The binder covered a surface made mostly of β-strands and their connecting loops, where aromatic and aliphatic side chains lay among polar ones and strand edges offered backbone for pairing. This surface belonged to a TraK domain-containing protein from an unclassified Pseudomonas, possibly just one domain of it.

Target sequence: MVQRLPNIGNVIAYPKVRYSGPEYDIYRYSLQGTSKTDIDLDEGTFYSEGVRAVSFFPTATLRAGMTTDVFIVSDKSATRN

Starting binder, 70 residues: MLTEEEIAKILFKIVSRILKKYSLSKGEVKKFTVPIESDDGEEYLLEIFIPGNGDEPIDFPEPEEVVIFQ

The two are predicted to dock like this:
């Protein structure tokens, strides 16, 4: 079951893949818009400790019923339980 | 079509290069728009946001699938 994002009530985030590389991990989520209006995604929503970059592809603007991906580039630091 | 795996590979390379060349002030965010090309020759623009520091953290559920690049 996919949890709703706390700061984006009209967007459903589906966790997809963690790409593990030598310097960073990249977390990919598929974002689906549920609103009748276009949603401009805010990259700051995805910042947290260790995040080095955020990228939306193909677009940061979600139209109703459409999806886009967010790629969150993060340090490989600490695995905590 | 450009695959998600290809985008991840590109991001590994580009973000490493950007962070080595640029020093960002605290609270500053820089946007980089990078032209990229799929294996099929299709062209896309990749927008990359580099934070100077983070906002309040938000816990997202982690993906269960893991792909390891060397």

At the start, the binder's first helix lay across target Y19, Y24, I26, F57 and F71. Its second strand paired with target V54, and its third with target R18 and S20. Each round edited the best design so far, called the parent. All structures were modelled, and every effect came from comparing predicted interface scores, with nothing measured. Below, numbered positions are the binder's, and residues written like Y19 are the target's unless marked otherwise.

Round 1 changed E to G at position 56 and F to L at position 60, and predicted affinity rose. The glutamate had only grazed Y47, whereas glycine formed a backbone hydrogen bond with it, perhaps because glycine lets a loop bend more freely. Leucine kept the phenylalanine's contacts with Y29 and F46 and exchanged L5 for Q3. Either edit could have supplied the gain, and both were carried forward.

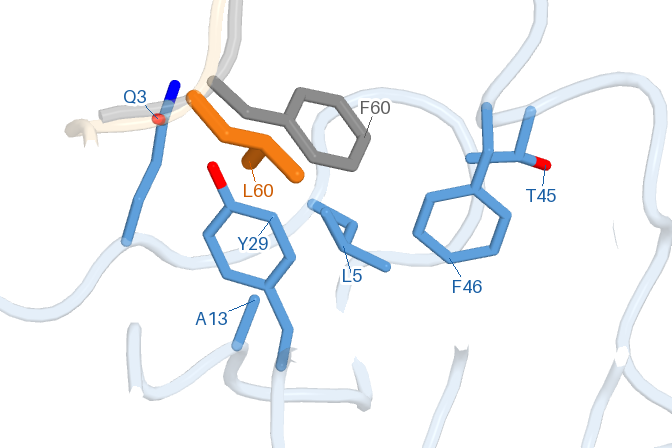
F to L at position 60 near target Q3, L5, Y29 and F46, with the old side chain gray, the new one orange and target residues blue. Only one of the repeated predictions is pictured each time, with dashes for its possible hydrogen bonds; the text follows the consensus of the predictions, so the two can differ.

Round 2 combined I to Y at position 50, E to D at position 62 and P to N at position 63, and the predicted effect was negative. Tyrosine touched R52 instead of A53, and the shorter aspartate no longer reached Y27. Asparagine made hydrogen bonds to V17, R28 and Y29 but gave up the proline's packing on P15 and Y27. The new polar bonds may not have repaid the lost packing and rigidity.

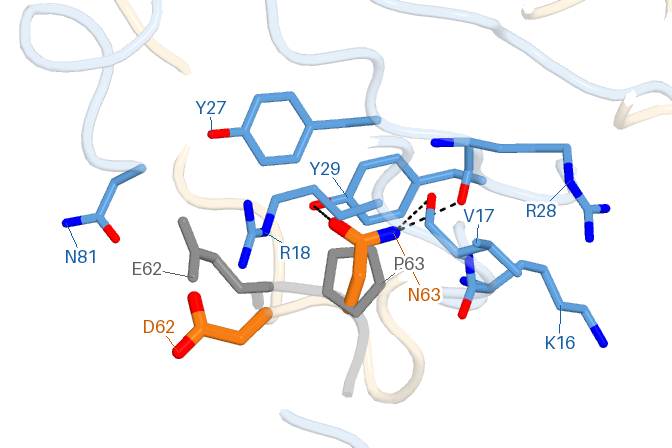
P to N at position 63 and E to D at position 62, with target K16, V17, R18, Y27, R28 and Y29.

In round 3, F to N at position 12 and P to D at position 63 gave a design expected to be a weaker binder. The phenylalanine had nestled among Y19, G21, Y24 and I26, while asparagine touched only P22. Aspartate lost nearly all the proline's contacts. Both edits put polar groups where nonpolar ones had packed, a likely source of the decline.

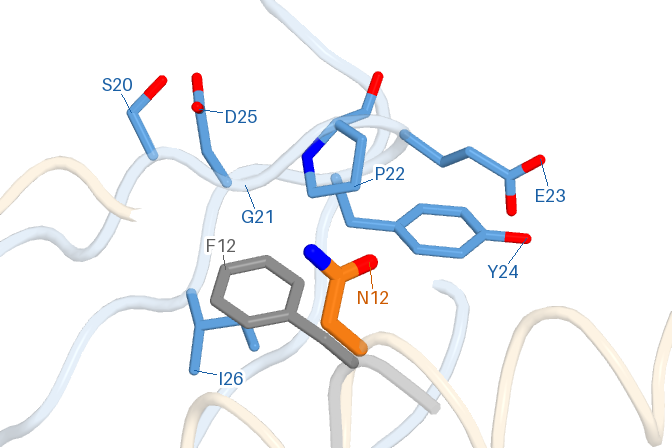
F to N at position 12, with target G21, P22, Y24 and I26.

Round 4 brought F to M at position 12 and P to I at position 51, a pair predicted to be beneficial. Methionine touched only G21 and I26, so an aromatic ring did not seem essential there. Isoleucine kept the proline's contact with Y47 and added a backbone hydrogen bond with R52. Proline has no amide hydrogen to donate, so replacing it plausibly extended the strand pairing. This design became the parent.

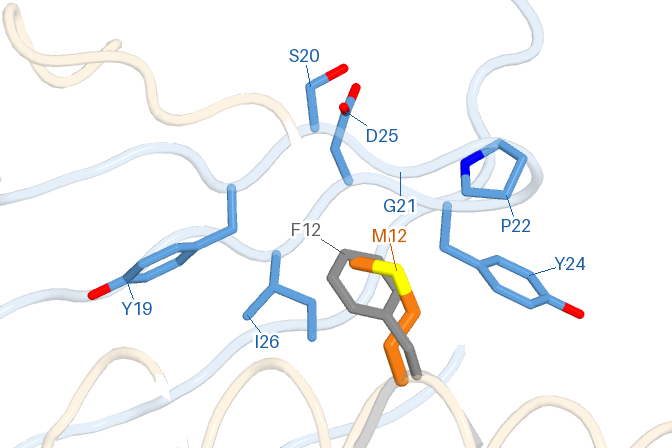
F to M at position 12, with target Y19, G21, Y24 and I26.

With V to Y at position 29 and I to W at position 50, round 5 was inferior by the score. The valine had packed against Y47, which the tyrosine hardly met. Tryptophan, like the isoleucine before it, only brushed R52 and A53. The larger rings apparently found no extra surface to cover.

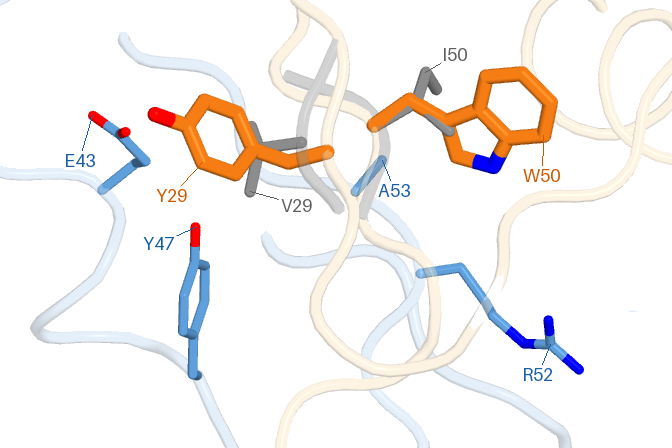
I to W at position 50 and V to Y at position 29, with target Y47, R52 and A53.

Round 6 paired L to Y at position 46 with I to W at position 50, and predicted affinity fell. Tyrosine kept the leucine's contact with F57 and added a hydrogen bond to S55, and this time tryptophan did pack on R52 and A53. However, binder L11, V15 and L19 lost contact with S55, A53 and Y24, respectively. The added bulk may have disturbed the seating of the helix.

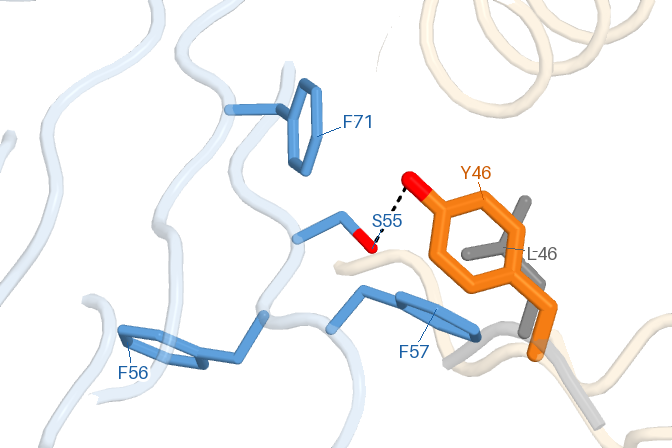
L to Y at position 46, with target S55, F56, F57 and F71.

Round 7 made three edits, L to Y at position 11, I to L at position 51 and L to T at position 60, which together were predicted to be deleterious. At position 11, tyrosine gained a hydrogen bond to S55 but lost the leucine's packing on I26 and V73. Leucine at position 51 kept the backbone bond with R52 and added side-chain contacts, whereas threonine let go of Y29. Lost hydrophobic packing at positions 11 and 60 was a plausible cause.

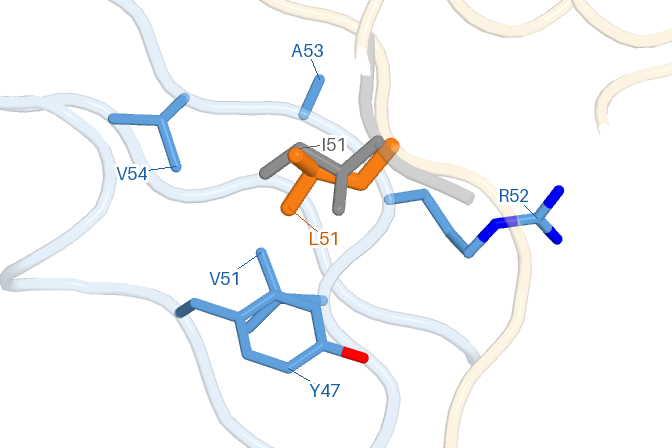
I to L at position 51, with target Y47, V51 and R52.

The edits of round 8 were V to M at position 15, S to Y at position 16 and I to V at position 48, and their predicted effect was negative. Methionine added Y24 and R52 to the valine's partners, A53 and V73. Tyrosine forfeited the serine's hydrogen bond to E23 and only skimmed Y24, while position 48 stayed marginal to the interface. The missing hydrogen bond may have mattered, although no variant tested it alone.

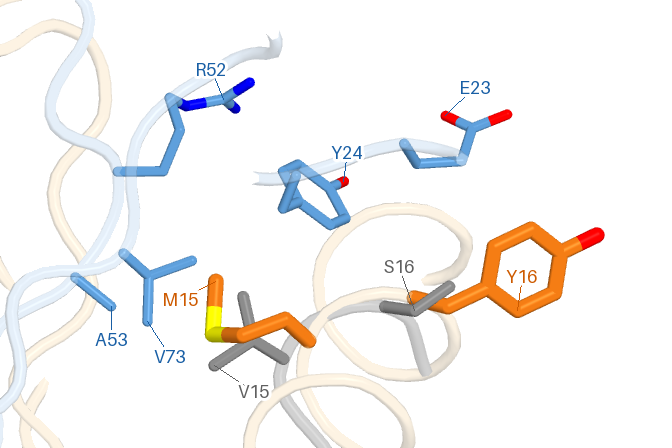
V to M at position 15 and S to Y at position 16, with target E23, Y24, R52, A53 and V73.

Round 9 introduced A to L at position 8 and I to Q at position 58, and the result was inferior by the score. Leucine added I26 to the alanine's contacts with Y19 and F71, glutamine settled against T45, and binder E4 gained a salt bridge with R28. Although binder E5 left Y19 and binder L11 left S55, the contacts did not clearly explain the decline.

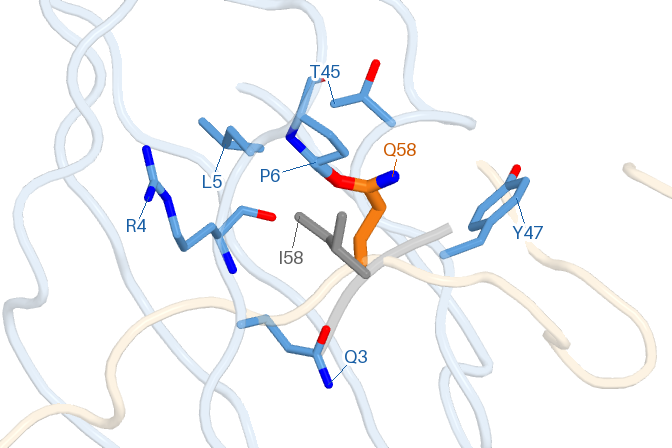
I to Q at position 58, with target P6, T45 and Y47.

After L to H at position 11 and E to I at position 62 in round 10, predicted affinity fell. Histidine behaved as tyrosine had, bonding to S55 while losing I26 and V73, which suggested that this site preferred an aliphatic side chain to a polar ring. Isoleucine still packed on Y27 but could not replace the glutamate's salt bridge with R18.

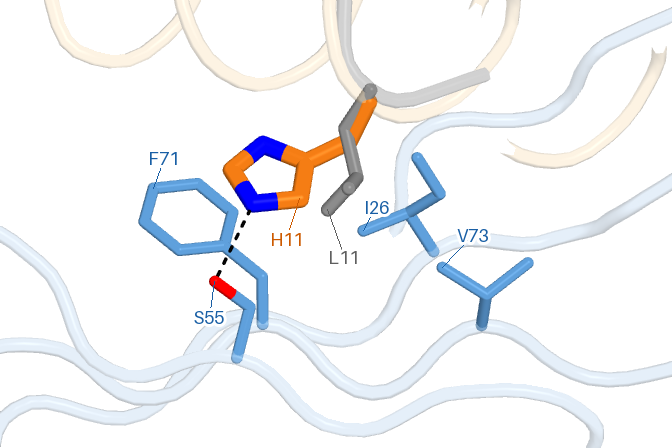
L to H at position 11, with target I26, S55, F71 and V73.

Round 11 changed M to L at position 12, I to Y at position 68 and F to L at position 69, yielding a design expected to be a stronger binder. Leucine at position 12 kept I26 and traded G21 for Y24. The isoleucine had scarcely met S20, whereas tyrosine packed on S20 and N81 and hydrogen-bonded to the N81 backbone. Position 69 retained its Y19 contact and its pairing with S20. Elsewhere, binder N53 gained hydrogen bonds to the backbone of S48 and V51. These additions offered a reasonable explanation, though no single edit could be credited, and all three passed into the new parent.

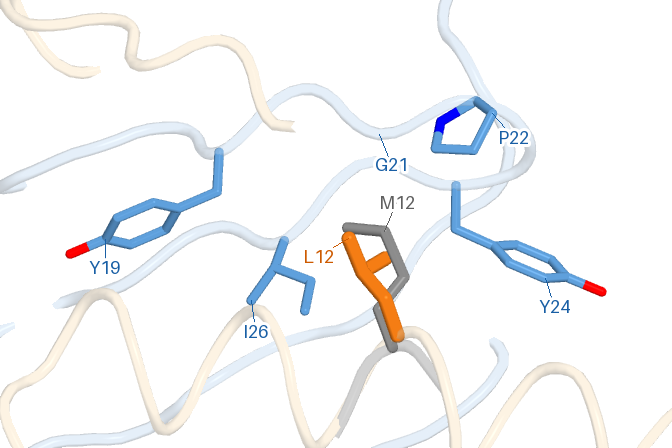
M to L at position 12, with target Y19, G21, Y24 and I26.

In round 12, I to Q at position 51, E to V at position 64 and V to W at position 67 made predicted affinity fall sharply. Glutamine kept the backbone bond with R52 but lost the isoleucine's packing on A53 and V54. Valine abandoned the glutamate's hydrogen bonds to the backbone of M1 and V2, and tryptophan found no new partners. Binder N53 also lost its bonds to S48 and V51, so several losses probably added up.

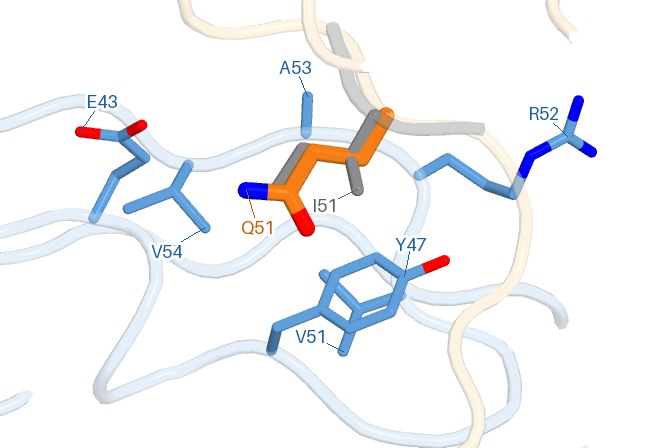
I to Q at position 51, with target Y47, R52, A53 and V54.

Round 13 tried L to I at position 60 and L to M at position 69, and was predicted to be deleterious. In this parent, the leucine at position 60 packed on Y27 and I72, with a backbone hydrogen bond to R80. Isoleucine lay against L5 and Y29 instead, and binder G54 and I58 lost contacts too. Methionine preserved the interactions at position 69, making the shifted loop the likelier cause.

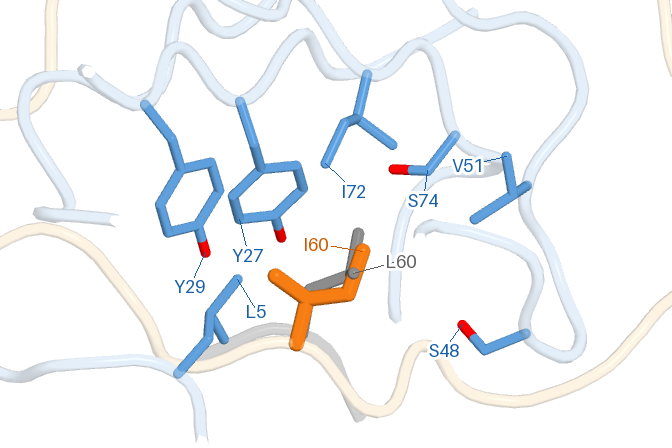
L to I at position 60, with target L5, Y27, Y29 and I72.

Round 14 combined I to F at position 51 with E to V at position 64, and the design was expected to be a weaker binder. Phenylalanine kept the isoleucine's partners and added packing on E43 and R52. Valine again released M1 and V2, this time pairing with the K16 backbone. Binder V29 lost Y47 and binder N53 lost bonds to S48 and R52, so the ring may have gained its contacts at its neighbors' expense.

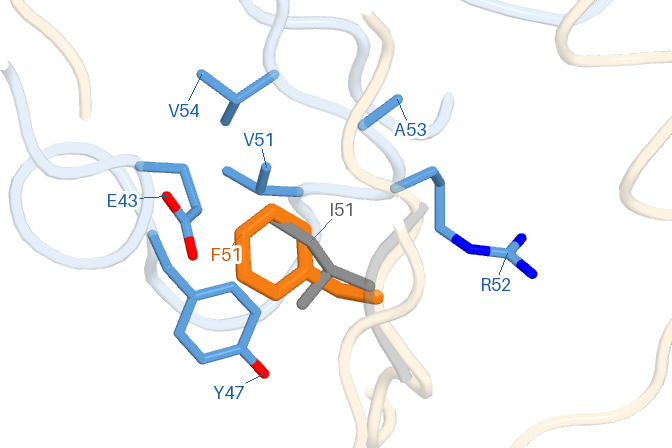
I to F at position 51, with target E43, Y47, R52, A53 and V54.

For round 15, with Y to F at position 44 and I to R at position 50, the predicted effect was strongly negative. Phenylalanine packed on F57 as tyrosine had, and arginine remained at the fringe of R52 and A53. The edited residues' contacts thus explained little. Binder N53 did lose its hold on S48 and V51, and a positive charge near R52 may have been unfavorable.

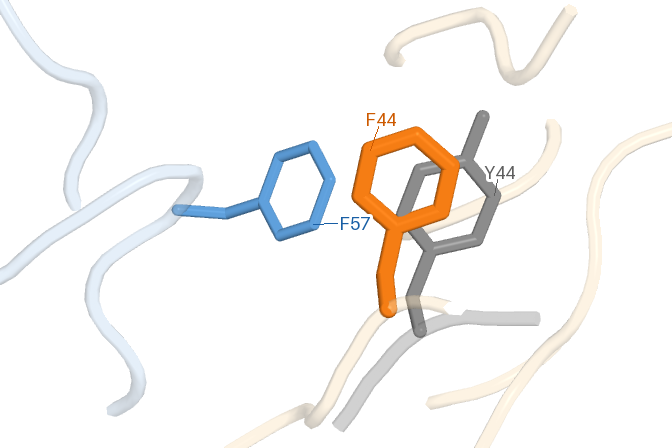
Y to F at position 44, with target F57.

Round 16 changed A to W at position 8 and L to M at position 60, and was far inferior by the score. Tryptophan added I26 to the contact with Y19, but binder E5 and V15 came away from Y19 and A53. Methionine moved to P6, Y29 and F46, giving up Y27, I72 and R80. As with leucine at position 8, extra bulk may have displaced the helix, here alongside a rearranged loop.

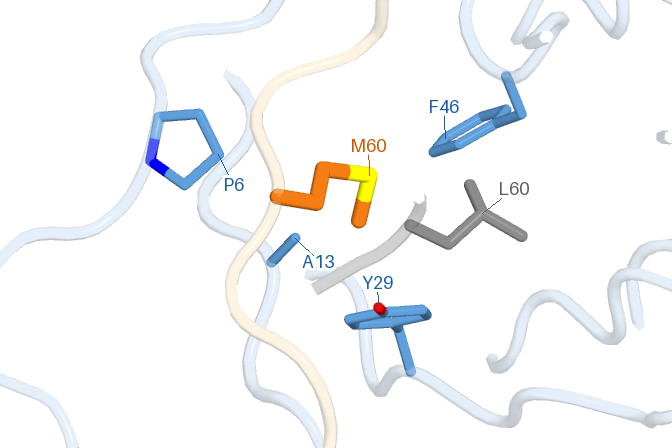
L to M at position 60, with the old binder laid onto the new pose, near target P6, Y29 and F46.

Predicted affinity fell in round 17, which made K to Y at position 26, E to Y at position 64 and E to G at position 65. Position 26 lost its salt bridge with E49 and found no lasting replacement. Position 64 exchanged M1 and V2 for P15 and K16. Glycine kept the backbone pairing with R18 but had no side chain to rest on V17. Each edit removed an interaction, and any could have contributed.

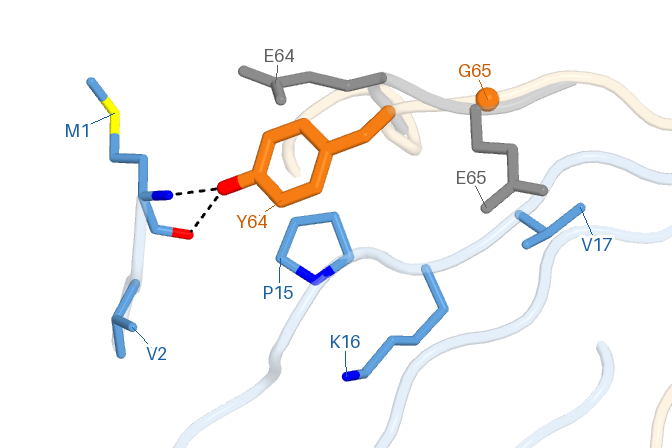
E to Y at position 64 and E to G at position 65, with target M1, V2, P15, K16 and V17.

Round 18 made I to V at position 58 and D to E at position 59, and was predicted to be neutral. Valine kept Y27 and D75 while exchanging G50 and S77 for S74. Neither acid at position 59 made steady contact with the target. These conservative edits seemed to be tolerated, but the parent was retained.

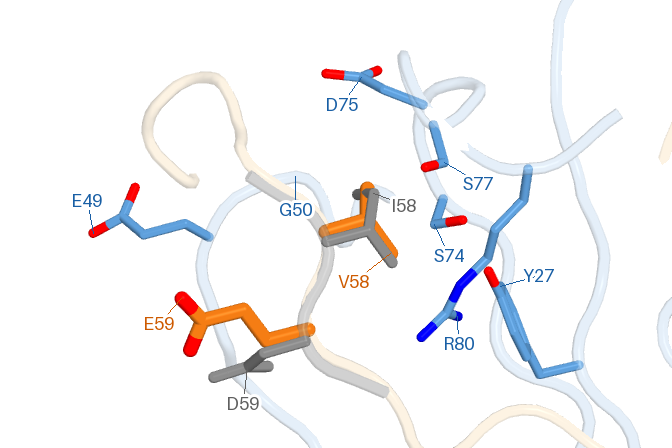
I to V at position 58 and D to E at position 59, with target Y27, G50, S74, D75 and S77.

The best design overall came from round 11. It was far superior to the start by the score, with a confidently predicted interface, and differed from it by binder L12, I51, G56, L60, Y68 and L69.

Final binder: MLTEEEIAKILLKIVSRILKKYSLSKGEVKKFTVPIESDDGEEYLLEIFIIGNGDGPIDLPEPEEVVYLQ

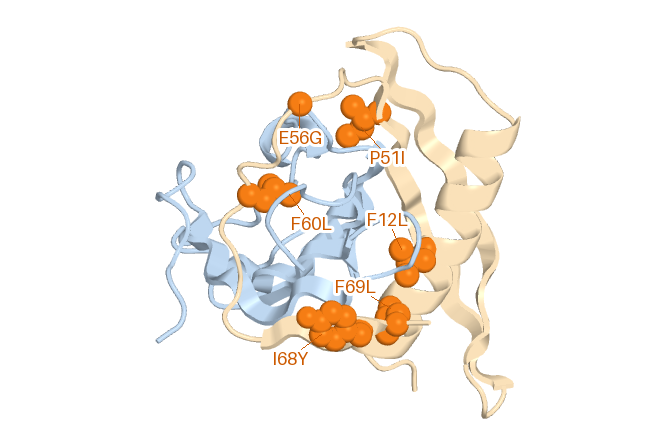
The final complex, with the target pale blue, the binder pale orange and side chains that differ from the start as orange spheres.

Because every round combined edits, the preferences at single positions remained inferences. Along the helix, the predictions favored nonpolar side chains of moderate size: leucine at position 11 against F71, leucine at position 12 against Y24 and I26, and valine at position 15 against A53 and V73. They also favored keeping a small alanine at position 8 beside Y19. The strands paired through their backbones, positions 49 and 51 with V54 and R52, and positions 65, 67 and 69 with R18 and S20. Here the favored designs had isoleucine at position 51 and tyrosine at position 68, reaching N81. In the loop between these strands, the predictions favored glycine at position 56, leucine at 60 and proline at 63.

Polar interactions worth preserving in the models were binder S16 with target E23, binder K26 with target E49, binder N53 with the target's S48 and V51 backbone, binder E62 with target R18 and R80, and binder E64 with the target's N-terminus. The predictions argued against larger residues at positions 8 and 50, polar replacements at positions 11, 12, 51 and 63, and trading established nonpolar packing for a new hydrogen bond.